# Reshaping a minibinder against carbon monoxide dehydrogenase

The target, carbon monoxide dehydrogenase from an unclassified Pyrobaculum (possibly a single domain of it): MSSLELRFEGVLPRPPRRSVEEVAKCLGWSYEGVEAGRHVLAIPLDAPLLKAPKVYIREEPGRYVGLGAAPAGELTFEILIEKSGEAYRWLFRGVQRGLINMLGRHFFEGLASRLVERIMRCL

The starting design, a 65-residue minibinder: SKSKKKEIKRLINAEKAFRIFVEIMEKLYRDGGLSEEELREVRRAYKNFAKKVRREIKRLERRER

Structure prediction before any mutation:
Amino acid sequence: MSSLELRFEGVLPRPPRRSVEEVAKCLGWSYEGVEAGRHVLAIPLDAPLLKAPKVYIREEPGRYVGLGAAPAGELTFEILIEKSGEAYRWLFRGVQRGLINMLGRHFFEGLASRLVERIMRCL
Amino acid sequence: SKSKKKEIKRLINAEKAFRIFVEIMEKLYRDGGLSEEELREVRRAYKNFAKKVRREIKRLERRER
């Protein structure tokens, strides 16, 4: 099974201020609580026969470490946030595996960068 | 045969897994996180993948004769 590495970086539009639960609400995702030291989020689908994909996040000072999992693929990722002067810079690194990789790097670089920027706006 | 039935089930499950991915992309589109062009690309990829899966299943069923 092939893997696809994704890397993005940028600057937060403001100092980070939201908890993981508040970020989930901002994104329109469900917050399910904490399991084994990780926040559990779900992406609600309008298809009631399909299981909602879940995202598991361990929060550390200046760092989020996570796993997004669905039947067609999974993404392990890390988000680093660093204050530089008055700005907060962020770095996203992820490794994606699964059937969905057939869509290719270019597709996921576009999709993932926009999703990550949306997440950063919710921080 | 058992081997052929197992392969057919694996193919069906792969198509279902890709369908779940399409549903995730549909939600991202409704939430403004996916462009219309990207959604069309995902739908096209699913359609093509589903066609390949169905052809392979028919091929496996024909060889059983």

The site on the target combined a hydrophobic helical face (L99, I100, M102, L103, F107, F108 and L111) with loops bearing I43 through A47, L50, P53, P71 and A72. The binder was two helices joined by a short loop. Its first helix touched both regions, while its second lay against the helical face. Salt bridges linked binder R30 to target D46 and binder E38 to target R114.

All structures and effects on binding described here were computed, not measured. Each mutant was made from, and compared with, the best design so far, called the baseline.

## 1. I24A

Changing I24 to alanine in the binder's first helix left predicted affinity about the same. Isoleucine had rested against target P53, whereas alanine only grazed target L45. The P53 contact therefore seemed dispensable, and the starting design remained the baseline.

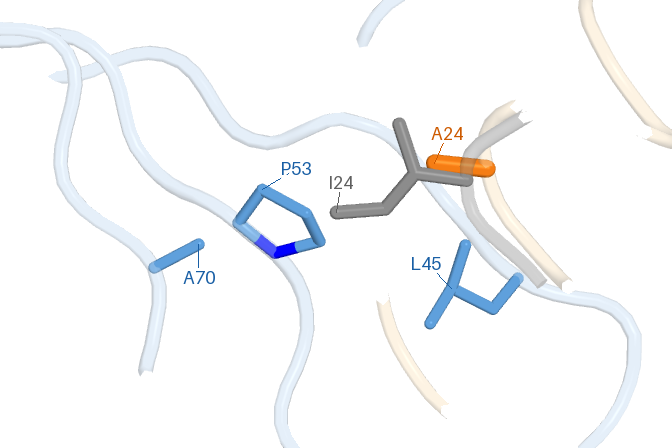
I24A beside target L45, P53 and A70, with the old side chain in gray, the new one in orange and target residues in blue. Each close-up shows one of several predicted models, with close polar atoms joined by dashes; some don't hold up in repeat predictions, and the text doesn't count them.

## 2. L28F

With L28F, further along the first helix, predicted affinity increased. Leucine had only brushed target L111, L115 and R118, while phenylalanine settled against L115. The larger ring probably reached nonpolar surface that leucine could not cover. Although binder E41 loosened its contact with target F107, this mutant became the baseline.

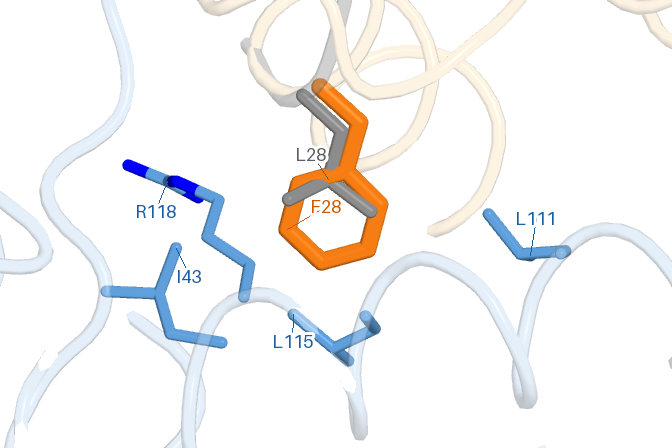
L28F with target L111, L115, R118 and I43.

## 3. E41F

E41F, in the second helix, was predicted to boost binding greatly. Glutamate had made scant contact with target L103 and F107, and phenylalanine packed against both. A ring likely suited this greasy patch better than a carboxylate, which is costly to pull out of water.

Nearby, binder F28 gained contact with target L111, and binder L34 shifted from target L111 to F107. The change was carried forward.

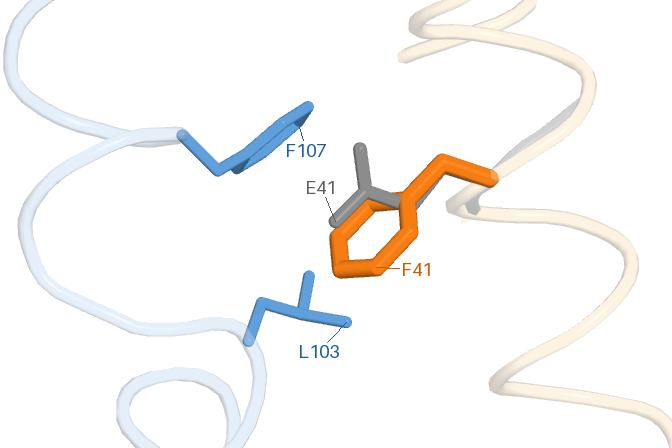
E41F next to target L103 and F107.

## 4. L34Y

Predicted affinity was much lower for L34Y, in the binder's loop. Tyrosine gave up leucine's contact with target F107, lying instead against target L111, R114 and L115 and hydrogen bonding to the L115 backbone. Binder F28 also lost contact with target L111. The bulky ring may have disrupted packing worth more than its own new contacts, and L34 stayed.

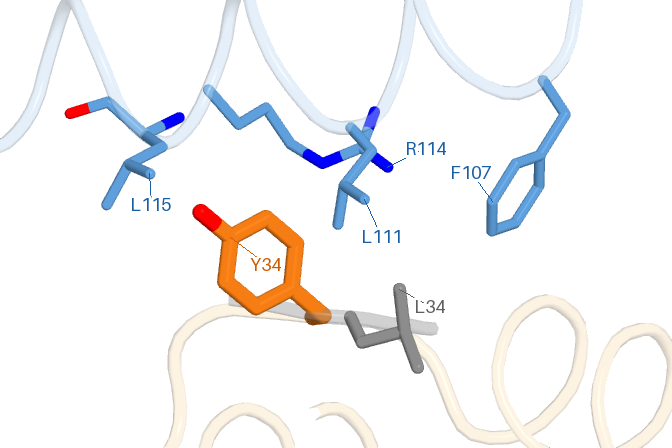
L34Y among target F107, L111, R114 and L115.

## 5. E36D

Shortening a second-helix side chain with E36D made little difference to predicted affinity. Neither residue held a lasting contact with the target, and the charge was conserved. Binder L34 moved from target F107 back to L111, apparently without consequence. The change was not kept.

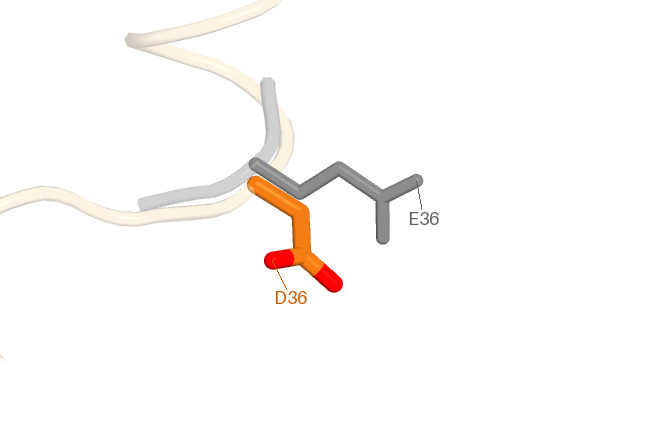
E36D, with no target residue near enough to show.

## 6. F21Y and K27H

Together, the first-helix changes F21Y and K27H were expected to hurt binding badly. Tyrosine kept phenylalanine's contacts with target I100, L103 and F108. Histidine kept lysine's with target I43 and P44, adding a hydrogen bond to the P44 backbone. Binder F28, however, came away from target L111 and L115.

That loss could explain the drop, as could placing a hydroxyl among hydrophobic residues. Neither change was tried alone, so the blame could not be assigned, and both were discarded.

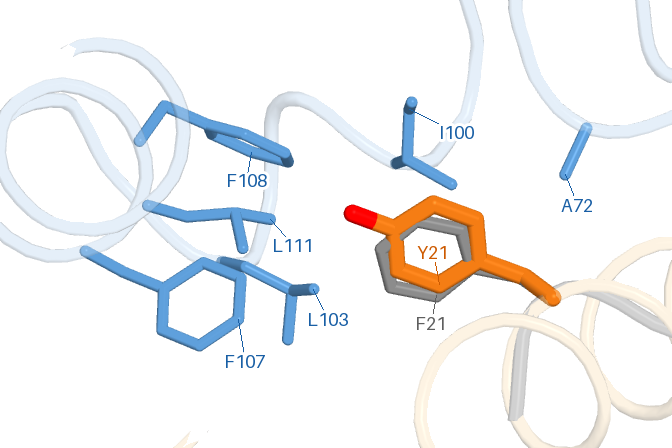
F21Y surrounded by target A72, I100, L103, F107, F108 and L111.

## 7. I20N

The first-helix mutant I20N roughly matched the baseline in predicted affinity. Isoleucine had leaned on target L50 and P71. Asparagine retained P71 but traded L50 for a hydrogen bond to the backbone of target K51, while binder F21 picked up target F107. Gains and losses may have cancelled, and I20 remained.

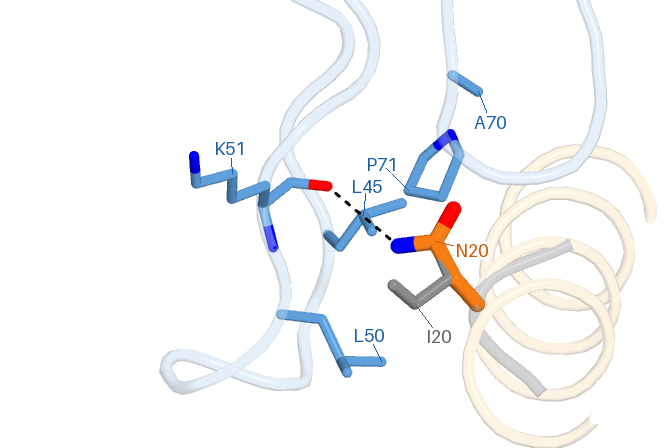
I20N near target L45, L50, K51, A70 and P71.

## 8. D31E

D31E, late in the first helix, left predicted affinity essentially unchanged. Aspartate had hardly reached target R118, whereas the longer glutamate formed a salt bridge with it. Elsewhere, binder F21 gained target F107 and binder F49 lost target L99. Water competes for exposed charges, which may be why the bridge brought no net benefit. The baseline kept D31.

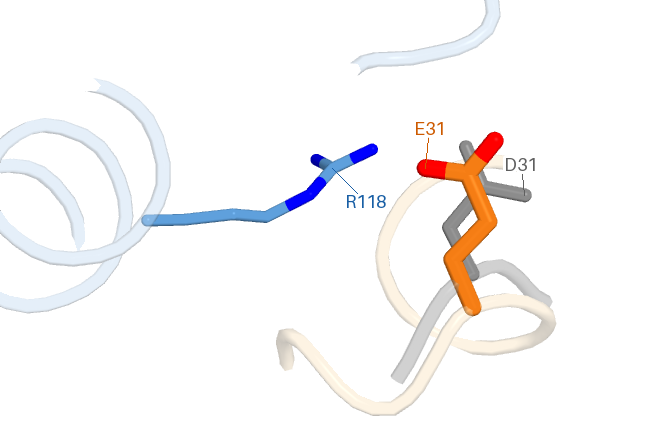
D31E and target R118.

## 9. A14L and A17L

Predicted affinity decreased when A14L and A17L were combined in the first helix. Position 14 still only skimmed target L99, and position 17 still sat against target P71 and A72, so the contacts did not explain the decline. Crowding at position 17 was one possibility, but the changes were not separated. Both were dropped.

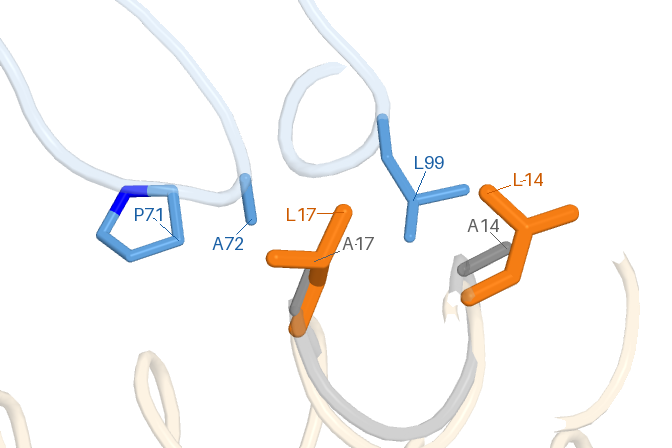
A17L and A14L with target P71, A72 and L99.

## 10. E23M

E23M was expected neither to help nor to hurt. In the baseline, this first-helix glutamate touched target L50, and methionine added target A47. A little more nonpolar contact on this loop seemed to be worth little, and the change was set aside.

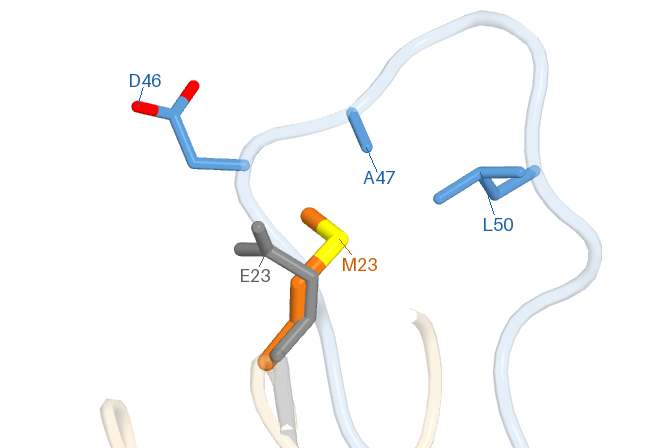
E23M alongside target D46, A47 and L50.

## 11. A14K

With A14K, predicted affinity held steady. Lysine, like alanine, made only glancing contact with target L99, suggesting that position 14 lay at the rim, where a charge could stay in water. The baseline stood.

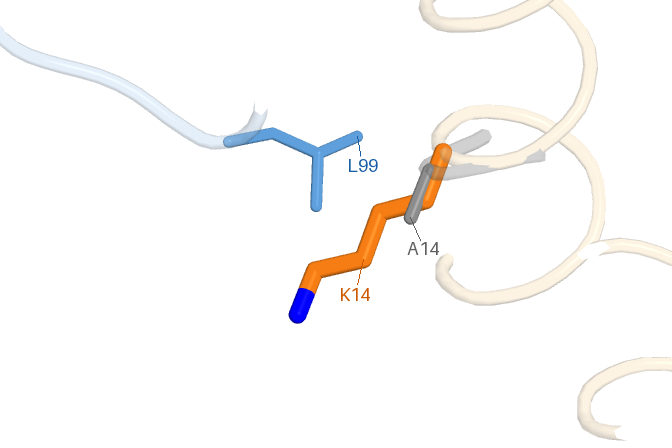
A14K near target L99.

## 12. F41R

F41R was predicted to diminish binding. Arginine stayed against target F107 but replaced phenylalanine's packing on target L103 with a hydrogen bond to that residue's backbone. Glutamate and arginine had now both fared worse than phenylalanine, implying that this patch preferred a hydrophobic partner to a charge of either sign. F41 was retained.

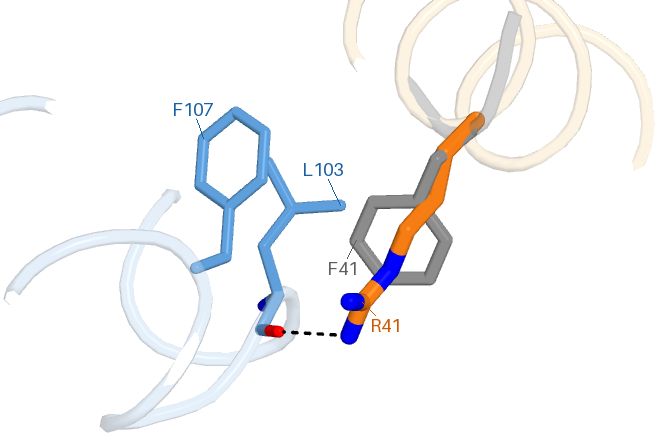
F41R beside target L103 and F107.

## 13. A14M

Predicted affinity hardly moved with A14M. Methionine made real contact with target L99, which alanine had only brushed, yet this apparently added little. As with lysine, position 14 looked tolerant but unrewarding, and alanine stayed.

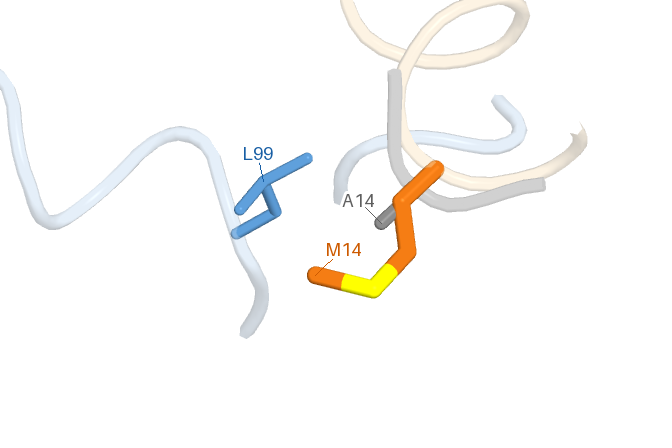
A14M with target L99.

## 14. S35G

The loop change S35G had no clear effect on predicted affinity. Serine and glycine each just grazed target R114, so the serine side chain probably contributed little. Binder F21 gained contact with target F107, but the mutant was not adopted.

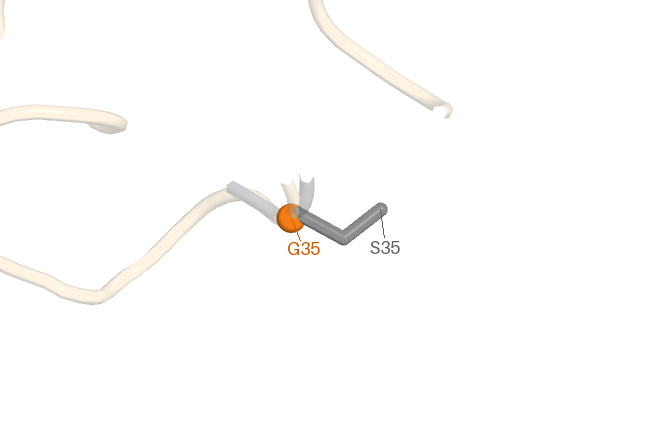
S35G, with no target residue close enough to be drawn.

## 15. G33L and A45V

Pairing G33L in the loop with A45V in the second helix gave higher predicted affinity. Leucine preserved glycine's backbone hydrogen bond to target R114 and added packing against target R114, L115 and R118. Valine nestled against target M102 and L103, where alanine had scarcely reached L103.

Binder K27 also gained target L45, binder L34 regained target L111, and the backbone of binder D31 hydrogen bonded to target R118, although binder F28 lost target L115. Either change could have helped by covering nonpolar surface, which includes the stems of arginines. Their shares were not resolved, and both entered the baseline.

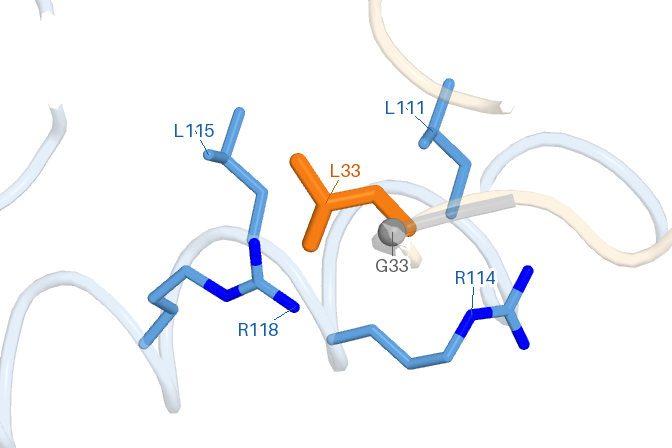
G33L among target L111, R114, L115 and R118.

## 16. I20N

Repeated on the new baseline, I20N again left predicted affinity about level. Asparagine kept target P71 and exchanged target L50 for a hydrogen bond to the target K51 backbone. The trade once more appeared even, and isoleucine stayed.

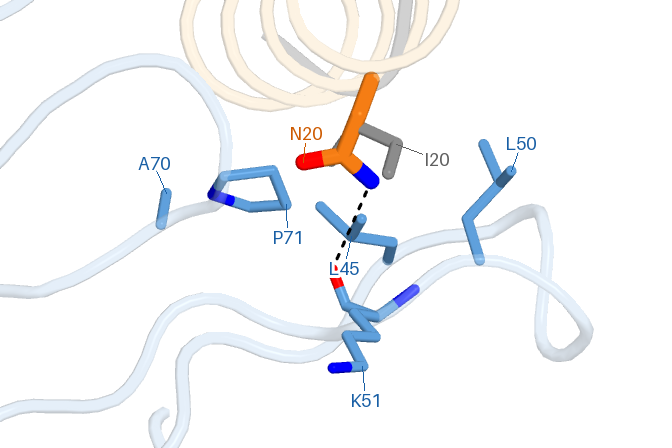
I20N with target L45, L50, K51, A70 and P71.

## 17. Y29N

For Y29N, in the first helix, predicted affinity was similar to the baseline's. Neither side chain engaged the target consistently, which probably explained why the ring was expendable. Binder K27 lost target L45 at no evident cost. The change was not kept.

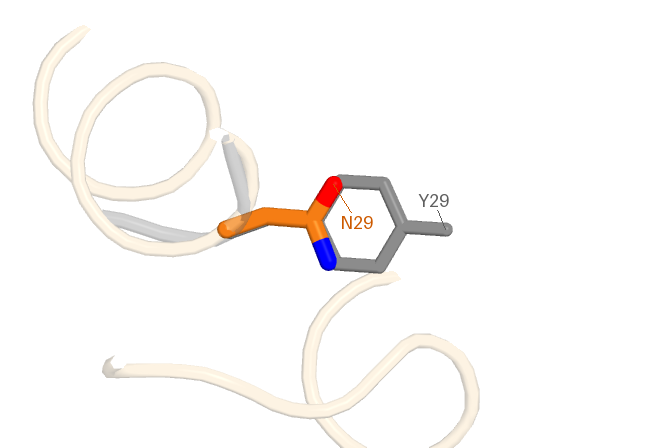
Y29N, with no target residue close enough to appear.

## The final design

The best design was mutant 15, carrying L28F, G33L, E41F and A45V. Its predicted affinity was much higher than the starting design's, and its interface was modelled with confidence.

Final sequence: SKSKKKEIKRLINAEKAFRIFVEIMEKFYRDGLLSEEELRFVRRVYKNFAKKVRREIKRLERRER

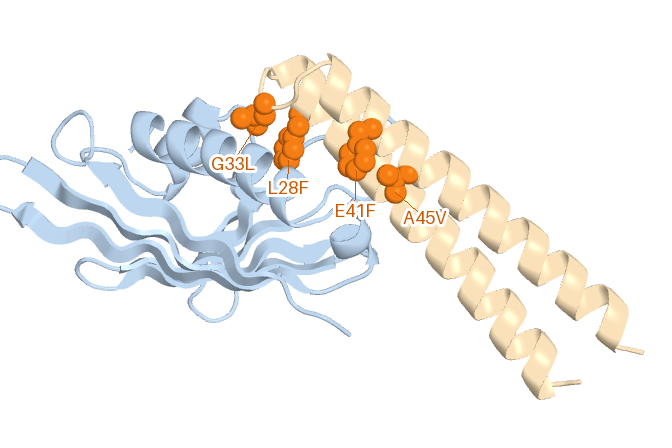
The final complex, with the target in pale blue, the binder in pale orange and side chains that differ from the start as orange spheres.

## What this target wants from a binder

The predictions favored hydrophobic coverage of the target's helical face. The clearest case was phenylalanine at binder position 41, against target L103 and F107. Phenylalanine at 28, finally resting on target I43 and L111, was also favored, as was the pair of leucine at 33 and valine at 45.

Binder F18, F21, M25, L34, V42 and F49 covered more of that face, while A17, I20, E23, I24 and K27 met the target's loops. Salt bridges from binder R30 and E38 to target D46 and R114 were present at both start and finish, though neither binder residue was varied.

On the binder, the predictions argued against a charge at 41, tyrosine at 34, and the combinations F21Y with K27H and A14L with A17L. They were largely indifferent to the single changes tried at 14, 20, 23, 24, 29, 31, 35 and 36. An added hydrogen bond or salt bridge was not enough to raise predicted affinity. Every predicted gain came with larger nonpolar side chains at positions that had offered the helical face little packing.